The target is the antitoxin Xre/MbcA/ParS-like toxin-binding domain-containing protein from Deinococcus sp. Leaf326.

Target sequence: MMTTIPGSKPIMLVNGVPIYPQEERTTPVTEAEVEQLALTLTGSAQSAHAWMDRPNVTLRGQTPREAVRAGQGQRAVGILQAF

Starting binder sequence: SEEEEELRLLERYIEEAVELRREVERGADPEEAAVDAINVVAVFKFRVRDLLEESESPEVKRRARRLRLIFRRKAERLKAAIKRRREELAAAAS

Folding the sequences together gives this model.
Amino acid sequence: MMTTIPGSKPIMLVNGVPIYPQEERTTPVTEAEVEQLALTLTGSAQSAHAWMDRPNVTLRGQTPREAVRAGQGQRAVGILQAF
Amino acid sequence: SEEEEELRLLERYIEEAVELRREVERGADPEEAAVDAINVVAVFKFRVRDLLEESESPEVKRRARRLRLIFRRKAERLKAAIKRRREELAAAAS
């Protein structure tokens, strides 16, 4: 099953499986995918978990976890991609 | 002016990145610093992007691009300090 547009660049790998930008996906980004991206970028599961639950001014005070649950997980991905 | 205030805000985020690096070098928790670093970097990058896209002043754009270059260097140093501190703590635990 193709989950992305051919030629797309993934934003992360989860257990060797590439994850792609939301506009090129057939499914919404999950909490696990966002937390895994945070882990990759911070180098620590502790930091990734803490970040997921910290209110974020870029998300108008929502935590990244809340944003994902509200269907706006790509906003959280965008923050991590800026990192 | 509003754009001058935005440039000053960008400078404050640069200072924040430098302060975080110094705190890590003095022994602050690198895990908390990593969380803070994600958020500082995102705020700076989105704000400088918006200023560059919206400003009609070549002078403001030039200054914003200069601050962007400076910030990139400070953010790289902050990330390196976090990595170094984690390595020190891992070595001390072995």

All structures and binding changes described here are computed predictions, not laboratory measurements.

## Step 1: E5→R

Carrying E5→R, the binder is predicted to attach about as firmly as the starting design, which remains the reference. This position in the binder's first helix makes no steady target contact with either residue, which probably explains why the charge reversal is tolerated.

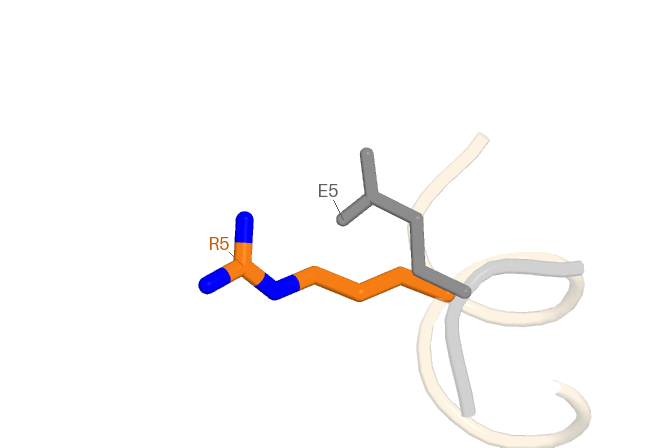
E5→R, with the old side chain in gray and the new in orange; target residues, blue in the close-ups, are too distant to appear here. Each close-up shows one of several predicted models, with close polar atoms joined by dashes; the discussion ignores those that don't recur across predictions.

## Step 2: K45→Y and R86→S

The variant with K45→Y and R86→S performs far worse than the reference in the prediction and is discarded. In binder helix 2, Y45 still touches target A82 but loses the lysine's hydrogen bond to its backbone. In helix 3, the short S86 gives up the arginine's hydrogen bonds to target S47 and the T42 backbone. Either loss could contribute.

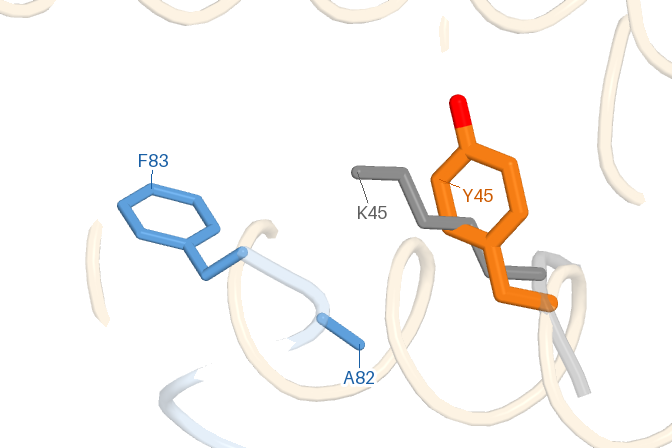
K45→Y beside target A82 and F83.

## Step 3: E32→P and R47→G

With E32→P and R47→G, predicted binding deteriorates, and neither is kept. Binder E32 forms a salt bridge with target R54 that proline cannot make, while binder position 47 has no steady contact before or after. Proline and glycine both tend to destabilize helices, so the cost may come from the lost bridge, a weakened helix 2, or both.

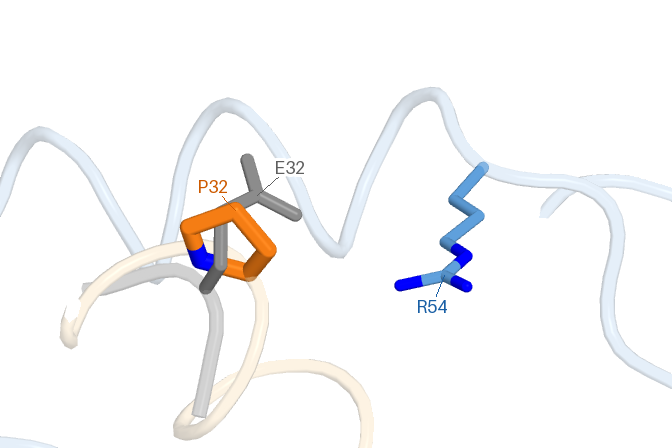
E32→P near target R54.

## Step 4: E31→L and I38→L

After E31→L and I38→L, the computed affinity is much lower, and the reference stands. Binder L31 cannot form the glutamate's side-chain hydrogen bonds to target S44 and S47, and binder R86 also loses its bond to S47. Binder L38 meets the same target residues as isoleucine (T42, W51, L80 and F83), although its different branching may fit them less well. The two effects cannot be separated.

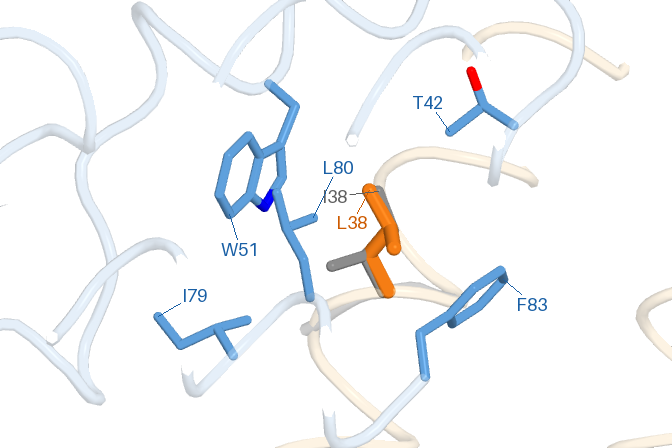
I38→L among target T42, W51, I79, L80 and F83.

## Step 5: E53→M

E53→M leaves predicted binding essentially unchanged and is not adopted. The position lies in binder helix 2 but beyond the interface, and neither side chain engages the target steadily.

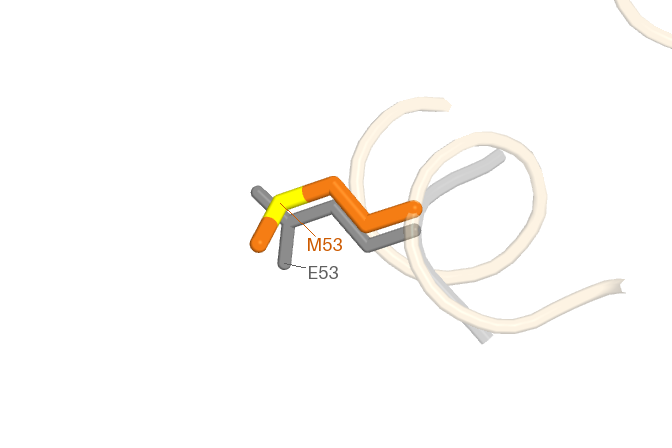
E53→M, with no target residue close enough to be drawn.

## Step 6: A42→L

With A42→L, the binder is expected to attach far less firmly, so alanine stays. Binder A42, in the middle of helix 2, rests against target I79, whereas the leucine variant yields no reliable model of the complex. The helix probably lies too close to the target here to accommodate a larger side chain.

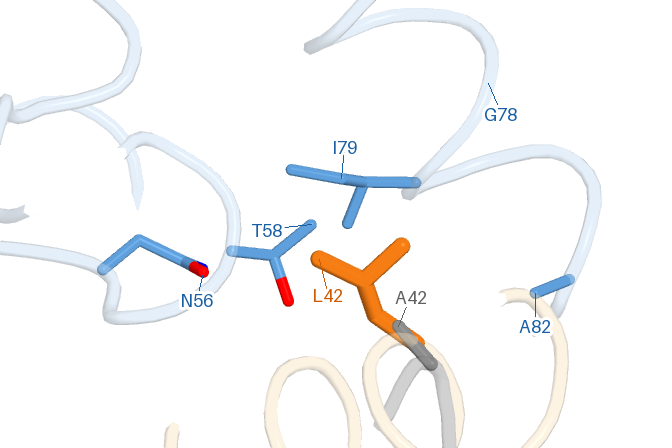
A42→L with target N56, T58, G78, I79 and A82.

## Step 7: V35→E and I38→P

The V35→E and I38→P variant is predicted to perform far worse than the reference and is dropped. Binder V35 normally lies against target S47, A50, W51 and R54, next to the hydrophobic patch covered by binder I38. The variant cannot be placed on the target with confidence. A partly buried charge and a proline within the binding helix are both plausible causes.

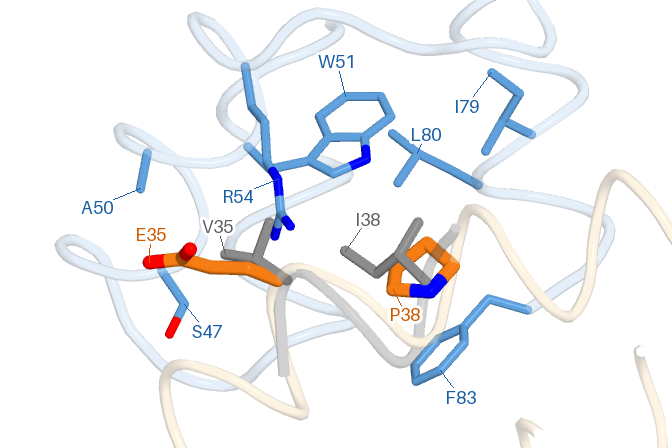
V35→E and I38→P with target residues including S47, W51, R54, L80 and F83.

## Step 8: I38→W

For I38→W, modelled binding deteriorates sharply, and isoleucine is retained. The contacts of binder I38 with target T42, W51, L80 and F83 give way to an uncertain binding arrangement. Tryptophan is also hydrophobic, so its bulk and shape are the likely problem.

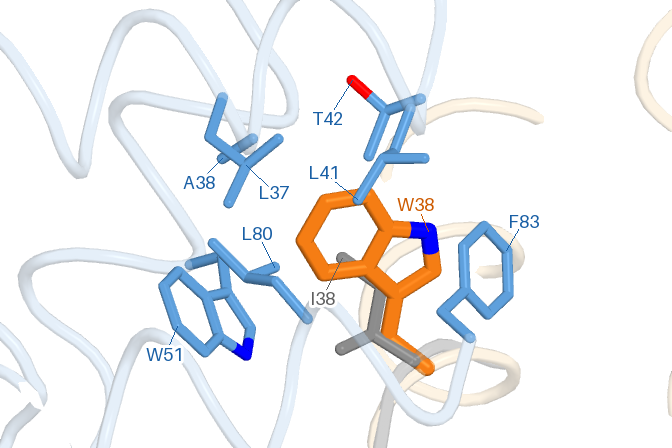
I38→W laid onto the earlier design's pose, with target residues including T42, W51, L80 and F83.

## Step 9: V35→I and V43→I

After V35→I and V43→I, predicted affinity is much lower, and both are rejected. Binder I35 keeps target S47, W51 and R54 but loses A50. Binder I43 presses against target V57, which valine only grazes, and binder E31 loses contact with target Q46. These small changes do not readily explain so large a drop, though the added bulk may displace helix 2.

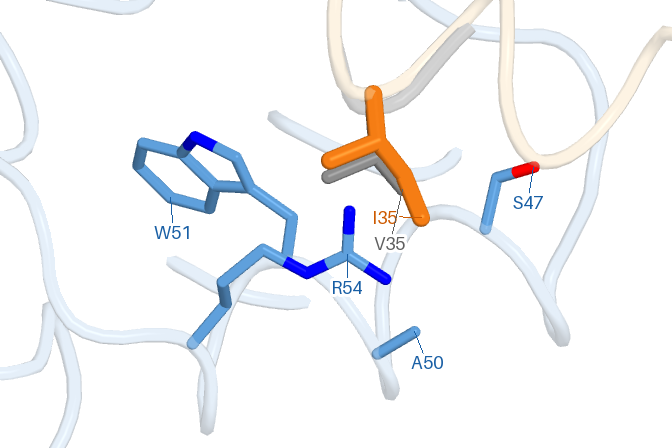
V35→I with target S47, A50, W51 and R54.

## Step 10: V41→Y

V41→Y greatly weakens predicted binding and is not kept. Both side chains at this helix 2 position lie against target F83, so the contacts do not account for the result. An aromatic ring may simply be too large for the space.

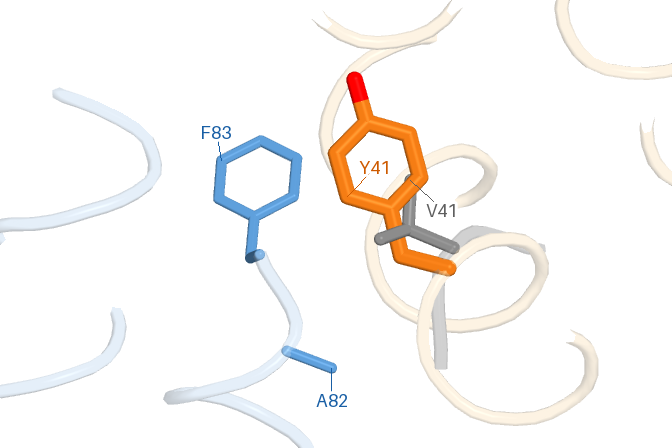
V41→Y beside target A82 and F83.

## Step 11: K79→L

Carrying K79→L, the binder is predicted to hold the target far less firmly, so lysine stays. From helix 3, binder K79 both touches target F83 and hydrogen-bonds to its backbone. Leucine preserves only the nonpolar contact, while binder A37 loses target F83 and binder R86 loses target S47. The lysine's amino group may help hold the surrounding interface in place.

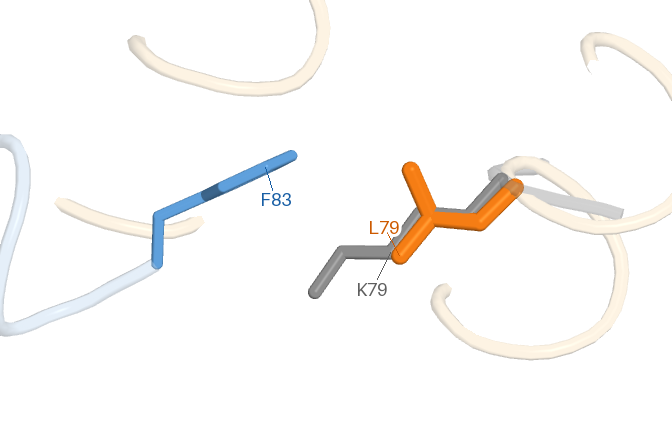
K79→L next to target F83.

## Step 12: R86→M

The R86→M variant outperforms the reference in the prediction and replaces it. Binder M86 trades hydrogen bonds with target S47 and the T42 backbone for packing against target S44. Binder A34 now touches target T42, and binder E31 shifts a side-chain hydrogen bond from target S47 to Q46. In this setting, a flexible, uncharged side chain may let that edge of the interface settle more favorably.

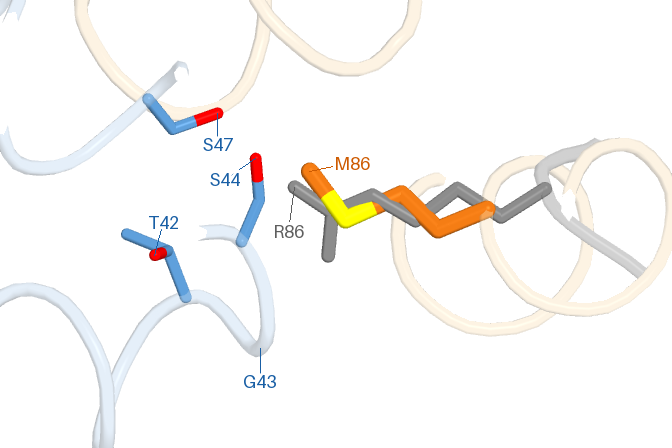
R86→M with target T42, G43, S44 and S47.

## Step 13: E31→H and V43→A

With E31→H and V43→A, predicted binding improves, and the pair joins M86 in the new reference. Binder H31 stays against target S44 but lacks the glutamate's hydrogen bonds to S44, Q46 and S47. Binder A43 only brushes target T58, where valine also brushes V57. The sparser contacts do not explain the gain, and neither replacement can be credited alone.

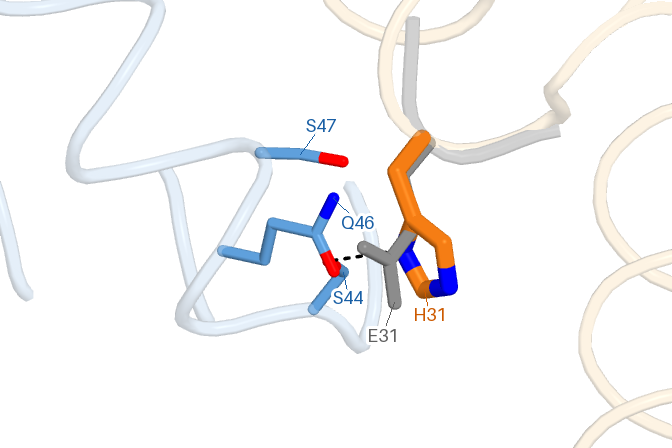
E31→H with target S44, Q46 and S47.

## Step 14: I38→W and F46→S

After I38→W and F46→S, the expected affinity is far lower, and both are discarded. In the reference, binder I38 covers target W51, L80 and F83, and binder F46 covers target T58, I79 and A82. The variant has no dependable bound model. Serine would remove a broad nonpolar contact, but W38 alone is similarly disruptive in step 8, so the cost of S46 is unknown.

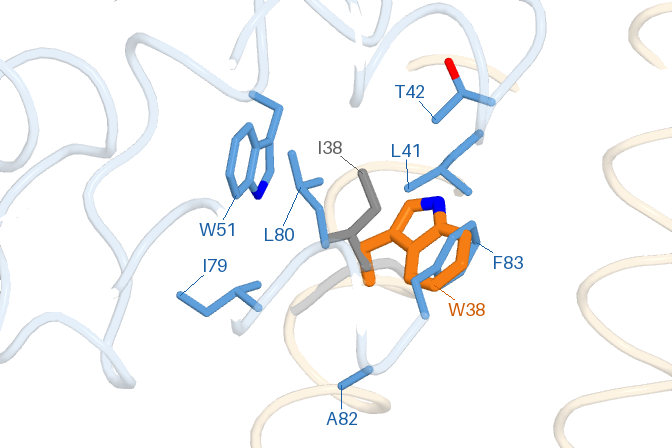
I38→W laid onto the earlier design's pose, with target residues including W51, L80 and F83.

## Step 15: M86→Y

M86→Y weakens predicted binding, and methionine is retained. In the current reference, binder M86 only lightly touches target T42. Tyrosine packs against target S44 and hydrogen-bonds to S47, so the contacts alone would suggest a gain. Its rigid ring may be harder to accommodate than a flexible chain.

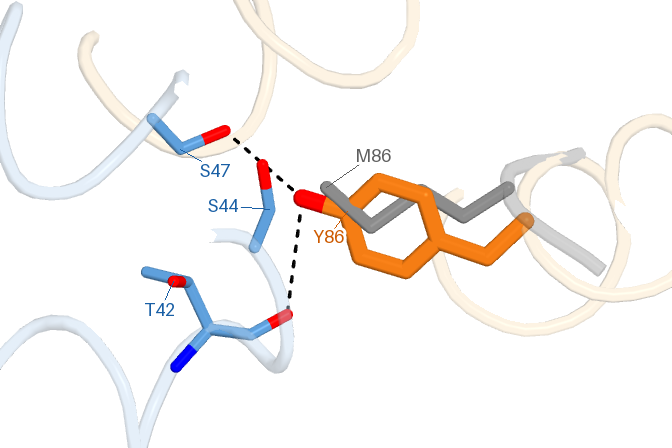
M86→Y with target T42, S44 and S47.

## Step 16: K45→Y

With K45→Y alone, the binder is predicted to attach about as firmly as the reference, which is unchanged. Binder Y45 loses the hydrogen bond to the target A82 backbone and scarcely touches that residue, so the bond appears dispensable here. This points to R86→S as the main cost in step 2, although the surrounding sequence differs.

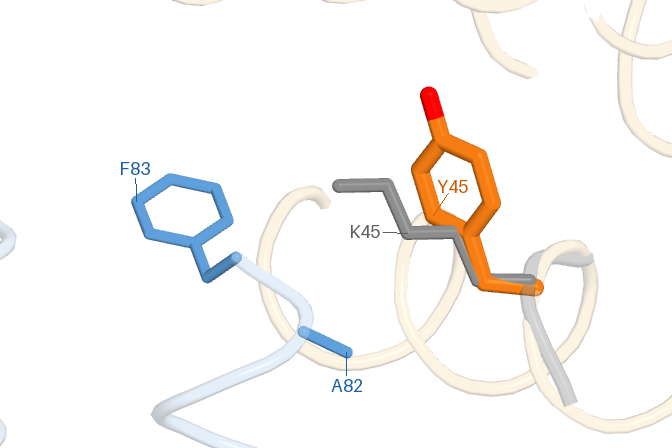
K45→Y beside target A82 and F83.

## Step 17: M86→R

The M86→R variant performs on par with the reference in the prediction, and methionine stays. The restored binder arginine hydrogen-bonds to the backbone of target L41 rather than to its original partners. Methionine's advantage in step 12 thus seems to depend on context, as it is no longer evident with binder H31 and A43 present.

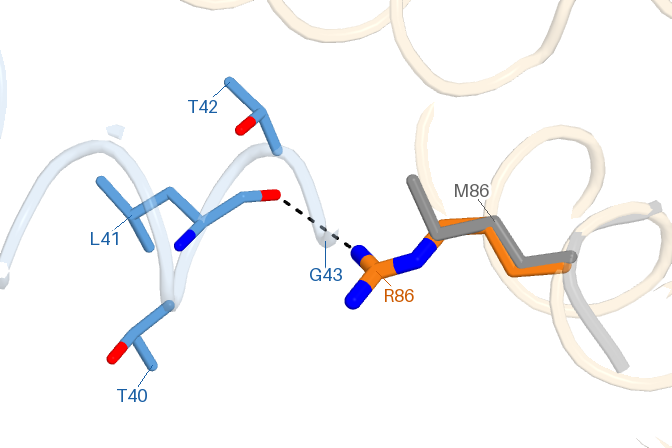
M86→R, with the old binder laid onto the new pose, near target T40, L41, T42 and G43.

## Overall best design

The best design carries E31→H, V43→A and R86→M. It is predicted to bind far better than the starting design, with a confidently modelled interface.

Final binder sequence: SEEEEELRLLERYIEEAVELRREVERGADPHEAAVDAINVVAAFKFRVRDLLEESESPEVKRRARRLRLIFRRKAERLKAAIKRRMEELAAAAS

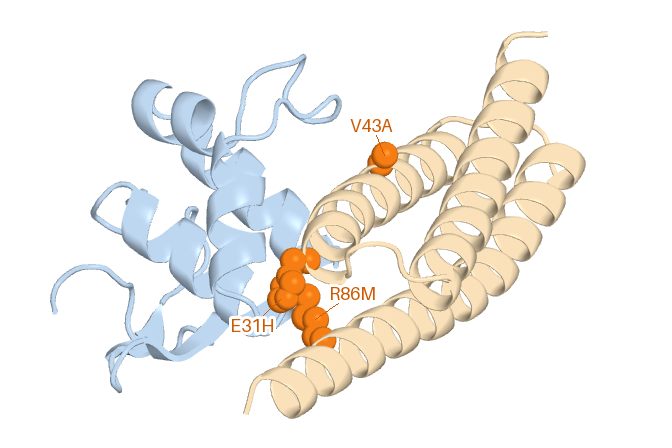
The final complex, with the target in pale blue, the binder in pale orange and the side chains that differ from the start as orange spheres.

## What the target favors

The predictions favor a helix that lays small and medium nonpolar side chains across target W51, I79, L80 and F83. Binder V35, A37, I38, V41 and A42 form this core, with F46 extending it. The fit appears tight: enlarging binder position 38, 41 or 42 sharply lowers predicted binding. Variants that place proline or glycine in this helix, or a charge at position 35, also fare poorly, although only paired replacements test this.

Around the core, the models favor keeping binder K79, with its hydrogen bond to the target F83 backbone. The best design also retains salt bridges from binder E32 and D36 to target R54, and hydrogen bonds from binder N39 to target W51 and N56, though none is tested in isolation.

At the edges, the predictions favor binder H31 together with A43, and a long, flexible methionine or arginine over tyrosine at position 86. Binder position 45 tolerates tyrosine, and the replacements at the distant positions 5 and 53 make little difference. Throughout, a close fit appears to matter more than added bulk or additional contacts.